Target: Nucleoside diphosphate kinase regulator, from Pelagibacterium (possibly one domain of it)

Target sequence: MSLFQVDGALPEIVVSRDDFIILSKLASAANTETGEDLIGELERATIAETETLPANVVRMGATVSYSIAGEAPRTVRLVYPADADIASGAISVLTPIGTALLGLKPGQSIGWTATDGRELQLKVIAVFGGSYDAGRPQQRASAPETPEDPGPFAA

Starting binder, a minibinder of 88 residues: SREEYERAYRAVVRKLKRFLVEDLGVDPEEADELIREQFERLARRTGLPSGKEFAISMFAKGFSPENLLRMQKVLLKRRVERRRRAAQ

Structure prediction before any mutation:
Amino acid sequence: MSLFQVDGALPEIVVSRDDFIILSKLASAANTETGEDLIGELERATIAETETLPANVVRMGATVSYSIAGEAPRTVRLVYPADADIASGAISVLTPIGTALLGLKPGQSIGWTATDGRELQLKVIAVFGGSYDAGRPQQRASAPETPEDPGPFAA
Amino acid sequence: SREEYERAYRAVVRKLKRFLVEDLGVDPEEADELIREQFERLARRTGLPSGKEFAISMFAKGFSPENLLRMQKVLLKRRVERRRRAAQ
């Protein structure tokens, strides 16, 4: 089931080229309804070069302040599933809210249908930070083997 | 190599057509058009000259043929459903 579209205006979303590639792979591999919703959002997104993505656009790693109608504002950091942590406010992009936030900027709204059938609308208030690219520091112990991405044809 | 990527692209296209025709009941000529339009749309959105070049670019960035196939099945299924709903 797709994200609910706001009547009279479909919000334009912008995704960096790097995020588009990584998130398309992630969503395709998940084989879940949320993964399918993310694929749909990525397909309709405007693709920007990573270096030129505006700082106020929600990208992987961004801290986002948003509100849902009738509720107080919330702040989350948008992360990959393995880094999700409710206690620290890190929300997976492979969740309904995480998928809805991707590519929005302050002032934009997007709707979706909750699991119980309610139609909800999310509005982005503020966006901070955003680089998920800090480079992996060396681990405290000796570095383990680095997985190589074998590409599409490597055995 | 580009030749391996082109072979993978052709295999993905064949599998997509089989999916559209056999699983979704799409007419073979319509299936060809849907697949072509889908890849051309993605090429335009990513600044590439053709659907084939889009697929090659994705493979070069680490997409497996299976990932591309799954992504396109999702998108094509949604497009078929939208077209059928609009025809009611």

Every structure and every outcome described here is computed, not measured in a laboratory.

## Mutant 1: L42P

The starting binder is the first running best. Its residue L42 sits in helix 2. What happens when this leucine becomes proline?

Prediction: the mutant is predicted to bind far more weakly, so the start remains the running best. The binder's L42 has only a slight contact with the target's E43, and P42 has none. Elsewhere, the binder's F54 gains packing on F20 of the target, while its M71 trades S24 for I39. The loss of one slight contact hardly accounts for so large a drop. A likelier reason is that proline fits poorly inside a helix and disturbs its shape.

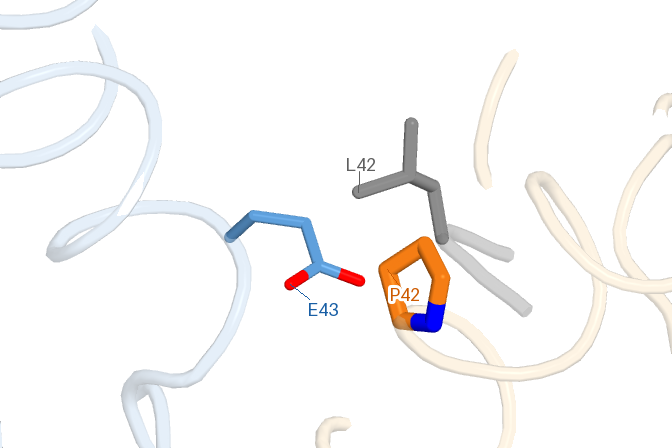
L42P beside the target's E43, with the old side chain in gray, the new one in orange and the target's residue in blue. Dashes in these pictures mark polar contacts in a single prediction; the text follows the consensus of the predictions, so the two can differ.

## Mutant 2: R70N

R70 lies in helix 4 of the binder. Can asparagine, shorter and uncharged, take the place of this arginine?

Prediction: the change is expected to hurt, and it is not kept. In the running best, the side chain of R70 hydrogen-bonds to the backbone of the target's S28 and packs against that residue. N70 only grazes S28 and N31. Two contacts appear elsewhere, the binder's R45 against I47 and its M58 against I21, but they don't make up the difference. Asparagine is probably too short to replace what arginine does here.

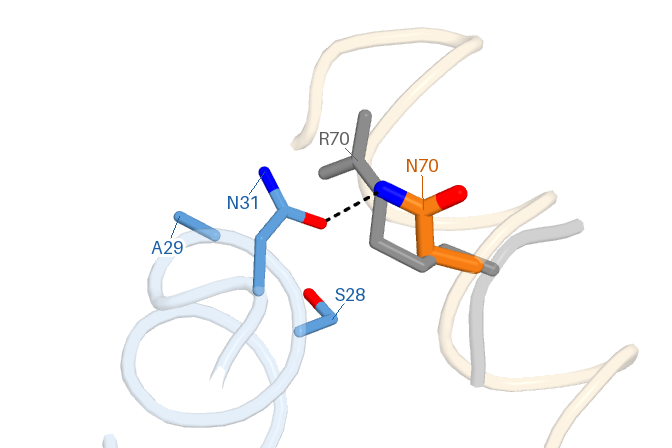
R70N near the target's S28, A29 and N31.

## Mutant 3: Y5F

Y5 is in helix 1 of the binder. Phenylalanine keeps the aromatic ring and drops the hydroxyl group. Does that matter?

Prediction: the modelled interaction stays about the same, and the running best keeps Y5. The tyrosine has only a faint contact with the target's P152 and F153, and F5 has no lasting contact with the target at all. With so little touching at the outset, there is probably little to lose.

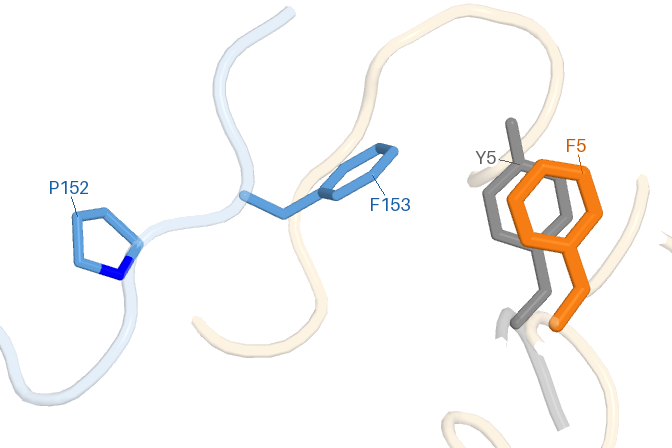
Y5F near the target's P152 and F153.

## Mutant 4: K61N

K61 belongs to helix 3 of the binder. What follows from exchanging its long, positively charged side chain for the shorter, neutral one of asparagine?

Prediction: the modelled interaction gets stronger, and K61N is carried forward into the running best. The contacts don't explain why. Lysine packs against the target's I21, and asparagine packs against the same residue, with no other contact reported as changing. The gain is best taken as a result without a visible cause.

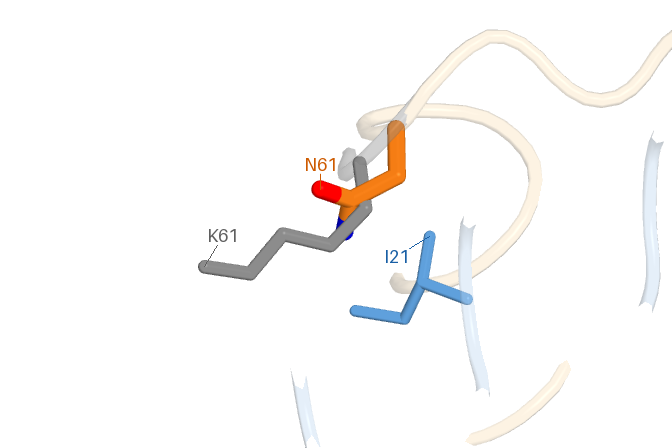
K61N beside the target's I21.

## Mutant 5: F63K + R78L

This mutant joins two changes to the binder. F63, in a loop, becomes lysine, and R78, in helix 4, becomes leucine. How does the pair fare?

Prediction: the pair is expected to hurt badly, and neither change is kept. In the running best, F63 packs on the target's S24 and K25. R78 hydrogen-bonds through its side chain to the backbone of E36, packs on that residue and forms a salt bridge with D37. The model finds no reliable placement for the mutant, so its new contacts can't be read. Leucine has no charge to pair with D37, which may be part of the trouble, but the two changes can't be told apart.

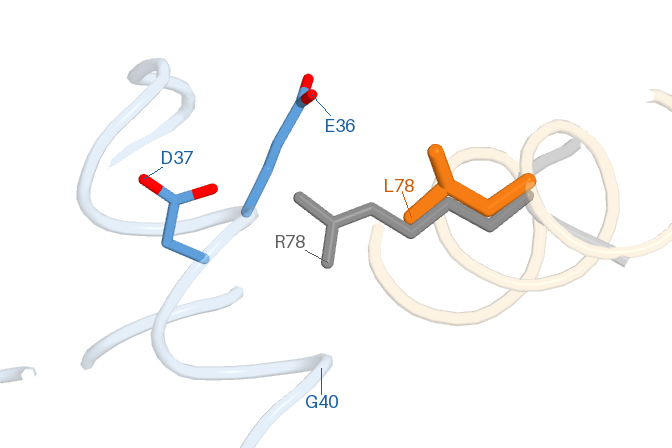
R78L laid onto the earlier design's pose, near the target's E36, D37 and G40.

## Mutant 6: R45Y

R45 is in helix 2 of the binder. Would a tyrosine, aromatic and uncharged, serve in its place?

Prediction: far weaker binding is expected, and R45 stays in the running best. Its side chain hydrogen-bonds to the backbone of the target's E43, R44 and A45, and it also packs on R44. With Y45 the model settles on no trustworthy pose, so which of these contacts survive is unknown. Tyrosine's rigid ring may be a poor substitute for arginine's long, flexible chain.

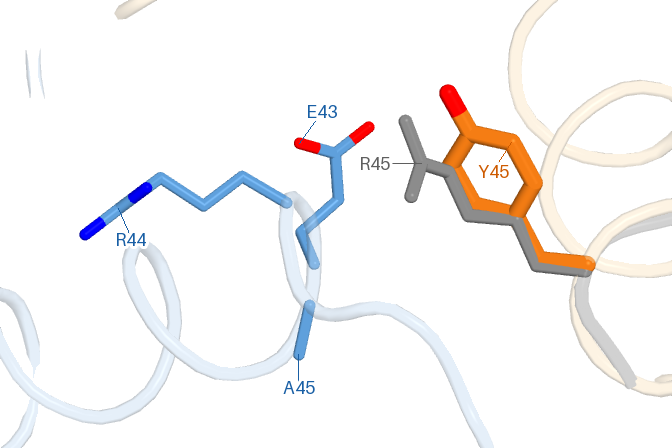
R45Y laid onto the earlier design's pose, near the target's E43, R44 and A45.

## Mutant 7: F54N

F54 sits in helix 3 of the binder. What if this large, nonpolar ring gives way to small, polar asparagine?

Prediction: the mutant is predicted to bind much more weakly, and the running best is unchanged. F54 packs on the target's F20, whereas N54 makes no lasting contact. The damage spreads: the binder's R45 loses its hydrogen bond to the backbone of R44 and its packing on that residue, and M71 no longer packs on S24. A polar side chain is likely a poor partner for the nonpolar F20.

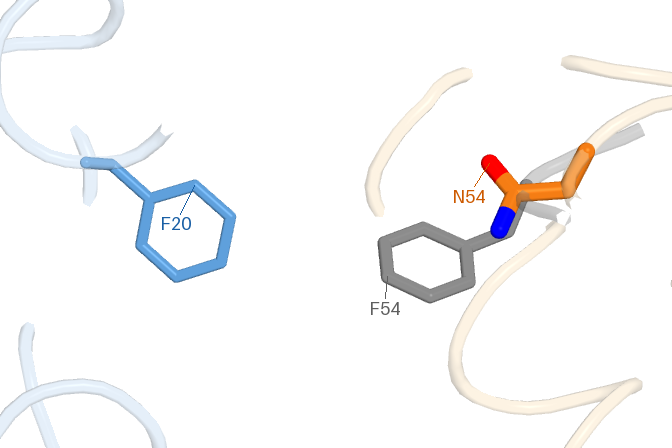
F54N beside the target's F20.

## Mutant 8: R45E

Back at position 45 in helix 2, glutamate would reverse the charge of the binder's arginine. Does the site accept it?

Prediction: the modelled interaction gets far weaker, and the change is dropped. The arginine's hydrogen bonds to the backbone of E43, R44 and A45 disappear, along with its packing on R44. E45 is left with glancing contacts to the target's E43, A45 and I47. Setting a negative side chain next to the target's own negative E43 probably causes repulsion.

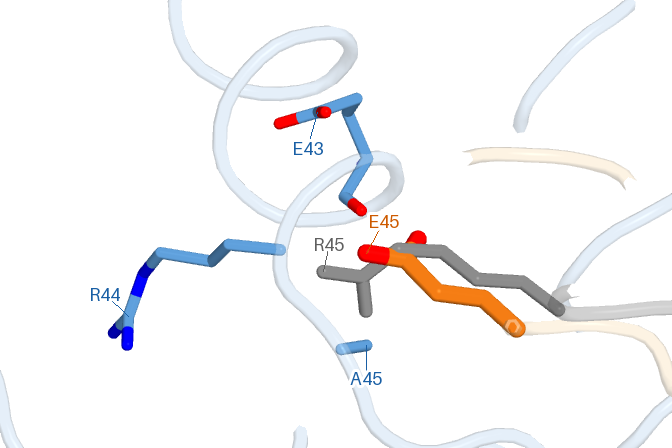
R45E near the target's E43, R44 and A45.

## Mutant 9: F54W + F63Y

Two aromatic residues of the binder change to other aromatics: F54 in helix 3 becomes tryptophan, and F63 in the loop becomes tyrosine. Is keeping a ring at both positions enough?

Prediction: it is not, since this mutant is expected to bind far more weakly, and the running best retains both phenylalanines. There, F54 packs on the target's F20, and F63 packs on S24 and K25. The mutant has no dependable modelled pose, so the contacts can't show what goes wrong. Nor can the fault be assigned to either change.

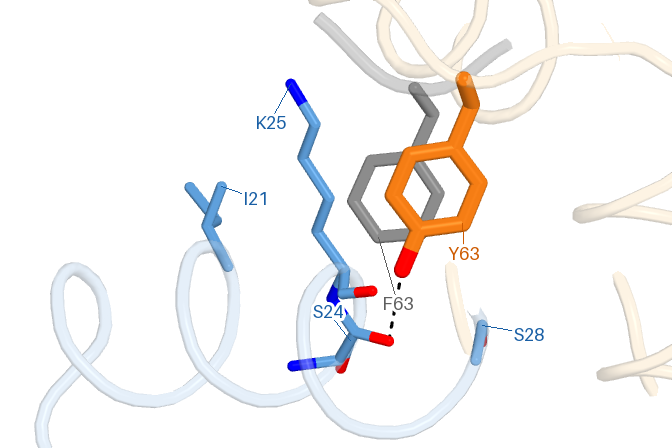
F63Y near the target's I21, S24, K25 and S28.

## Mutant 10: R45I + T46S

Two neighbors in helix 2 of the binder change together: R45 becomes isoleucine and T46 becomes serine. What does the combination do?

Prediction: the modelled interaction gets weaker, and both changes are set aside. I45 packs on the target's E43 and I47, but the arginine's hydrogen bonds to the backbone of E43, R44 and A45 are gone. S46 keeps the hydrogen bond from the binder's backbone to R17, yet loses the packing that T46 has on F20. Isoleucine's nonpolar side chain can't form hydrogen bonds, a plausible cause, though the serine may contribute too.

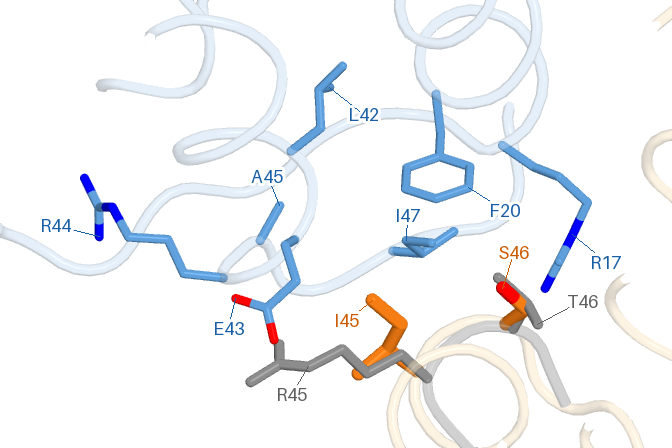
R45I and T46S near the target's R17, F20, L42, E43, R44, A45 and I47.

## Mutant 11: V74Q + R79L

In helix 4 of the binder, V74 becomes glutamine and R79 becomes leucine. One position turns polar and the other loses its charge. With what effect?

Prediction: a large loss of binding is expected, and the running best stays as it is. V74 packs on the target's E36 and I39, while Q74 only brushes I39. R79 has a salt bridge with E43, and L79 has no steady contact. Farther away, R78 loses its salt bridge with D37, and R45 swaps its side-chain hydrogen bond to the backbone of R44 for one to L42 of the target, losing its packing on R44. Leucine can't answer the charge of E43, but the share of each change is unresolved.

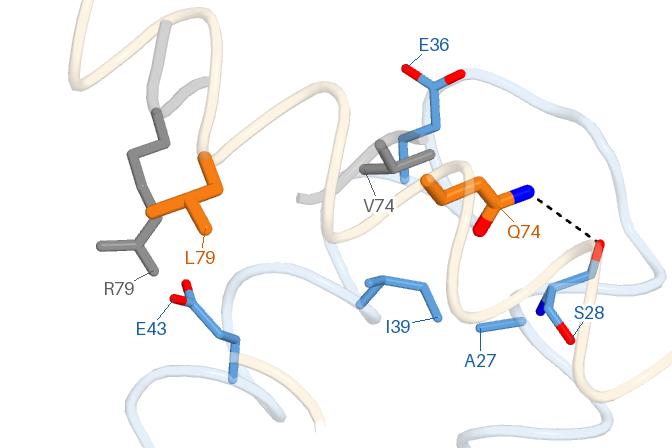
V74Q and R79L near the target's A27, S28, E36, I39 and E43.

## Mutant 12: F54I + N61V

Both changes fall in helix 3 of the binder: F54 becomes isoleucine, and N61, inherited from K61N, becomes valine. Do these nonpolar side chains alter the outcome?

Prediction: there is next to no difference, and neither change is adopted. I54 loses the packing on the target's F20, and V61 touches I21 and K25 only lightly, where N61 packs on I21. In partial exchange, the binder's L42 now packs on F20, and its R41 hydrogen-bonds to the backbone of E43. R45 shifts its hydrogen bond from the backbone of R44 to that of the target's L42 and stops packing on R44. These gains and losses may roughly cancel.

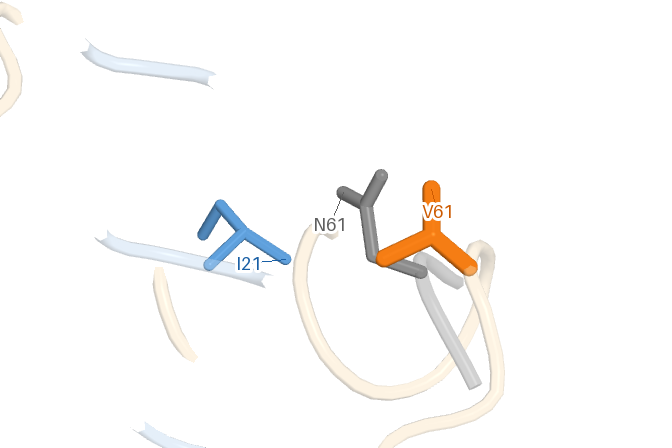
N61V beside the target's I21.

## Mutant 13: N67L

N67 is in helix 4 of the binder. What does a larger, nonpolar leucine do there?

Prediction: the change is expected to help, and N67L joins K61N in the running best. The asparagine makes only light contact with the target's K25, S28 and A29, whereas L67 packs on all three. The larger nonpolar side chain probably covers this patch, A29 included, more fully.

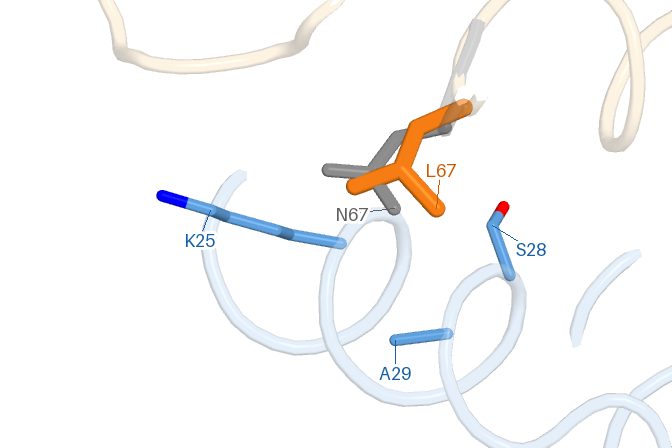
N67L near the target's K25, S28 and A29.

## Mutant 14: G62Q

G62 lies in the binder's loop and has no side chain. Can the position take a glutamine?

Prediction: much weaker binding is expected, so glycine stays. In the running best, the backbone of G62 hydrogen-bonds to the target's K25. The model gives no reliable pose for the mutant, leaving the fate of that bond unknown. The added bulk of glutamine may be what the site can't accommodate.

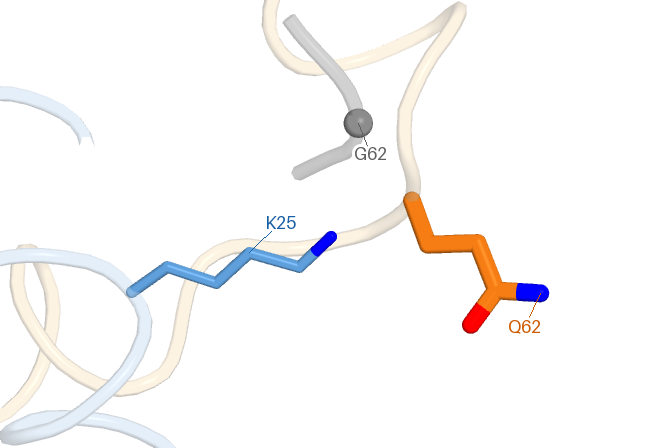
G62Q laid onto the earlier design's pose, beside the target's K25.

## Mutant 15: R45Q + F63M

Two binder positions seen before change together: R45 in helix 2 becomes glutamine, and F63 in the loop becomes methionine. How do they do as a pair?

Prediction: the mutant is predicted to bind more tightly, and both changes enter the running best. The side chain of Q45 hydrogen-bonds to the backbone of the target's L42, E43 and A45, and it packs on I47 instead of R44. M63 packs on S24 and K25, as F63 does. The binder's M58 gains packing on I21, while its L42 gives up E43. Glutamine is polar without being charged, which may suit position 45, but the credit can't be divided between the two changes.

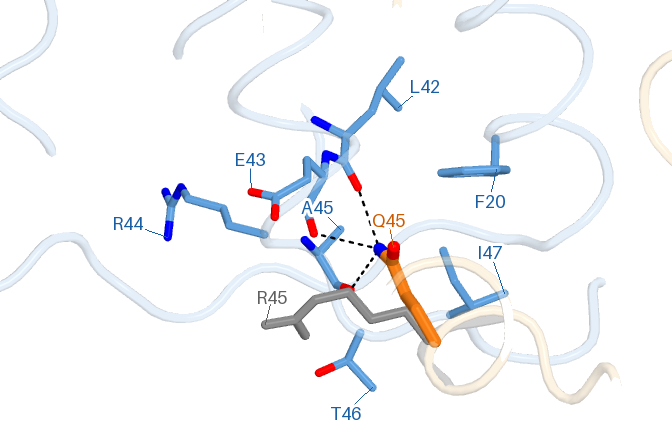
R45Q near the target's F20, L42, E43, R44, A45, T46 and I47.

## The overall best

The last running best is the overall best. It carries K61N, N67L, R45Q and F63M, and is predicted to bind far more tightly than the start.

Final binder: SREEYERAYRAVVRKLKRFLVEDLGVDPEEADELIREQFERLARQTGLPSGKEFAISMFANGMSPELLLRMQKVLLKRRVERRRRAAQ

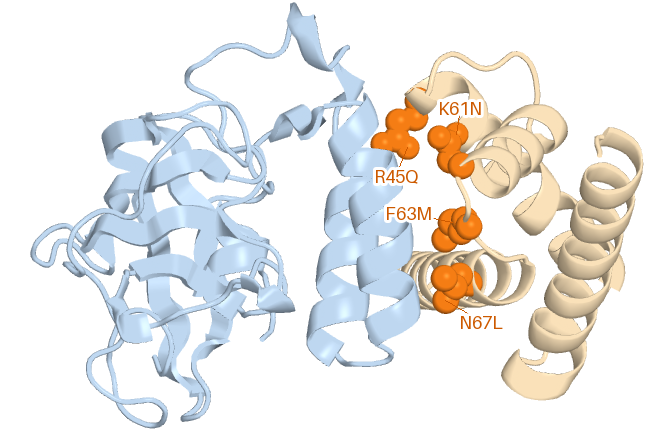
The whole final complex, with the target in pale blue, the binder in pale orange and the side chains that differ from the start as orange spheres.

## What this target wants from a binder

The predictions favor a binder that sets nonpolar side chains against the target's F20, I21, S24, A29 and I39, and polar or charged ones around its rim of E36, D37 and E43.

At position 45, they favor a side chain that hydrogen-bonds to the backbone around E43. Arginine does this and glutamine may do it better, though glutamine is tried only alongside F63M. Glutamate and tyrosine are best avoided, and isoleucine looks poor in its one combination. At 54, a nonpolar side chain facing F20 is favored: asparagine is costly, isoleucine is tolerated together with N61V, and tryptophan remains unclear.

At 61, asparagine is favored over lysine, for no visible reason. Glycine is favored at 62. At 63, methionine works beside R45Q, while lysine and tyrosine appear only in failing pairs. Leucine is favored at 67, where it covers K25, S28 and A29.

Arginine is favored at 70 for its reach to the backbone of S28. Keeping V74, R78 and R79 is the cautious choice, since each changes only within a pair that does badly. The two arginines offer positive charge to D37 and E43. M58, M71 and L75 also pack on the target but are never varied, so their importance is untested. Finally, proline is to be avoided at 42 in helix 2, even though that residue barely meets the target.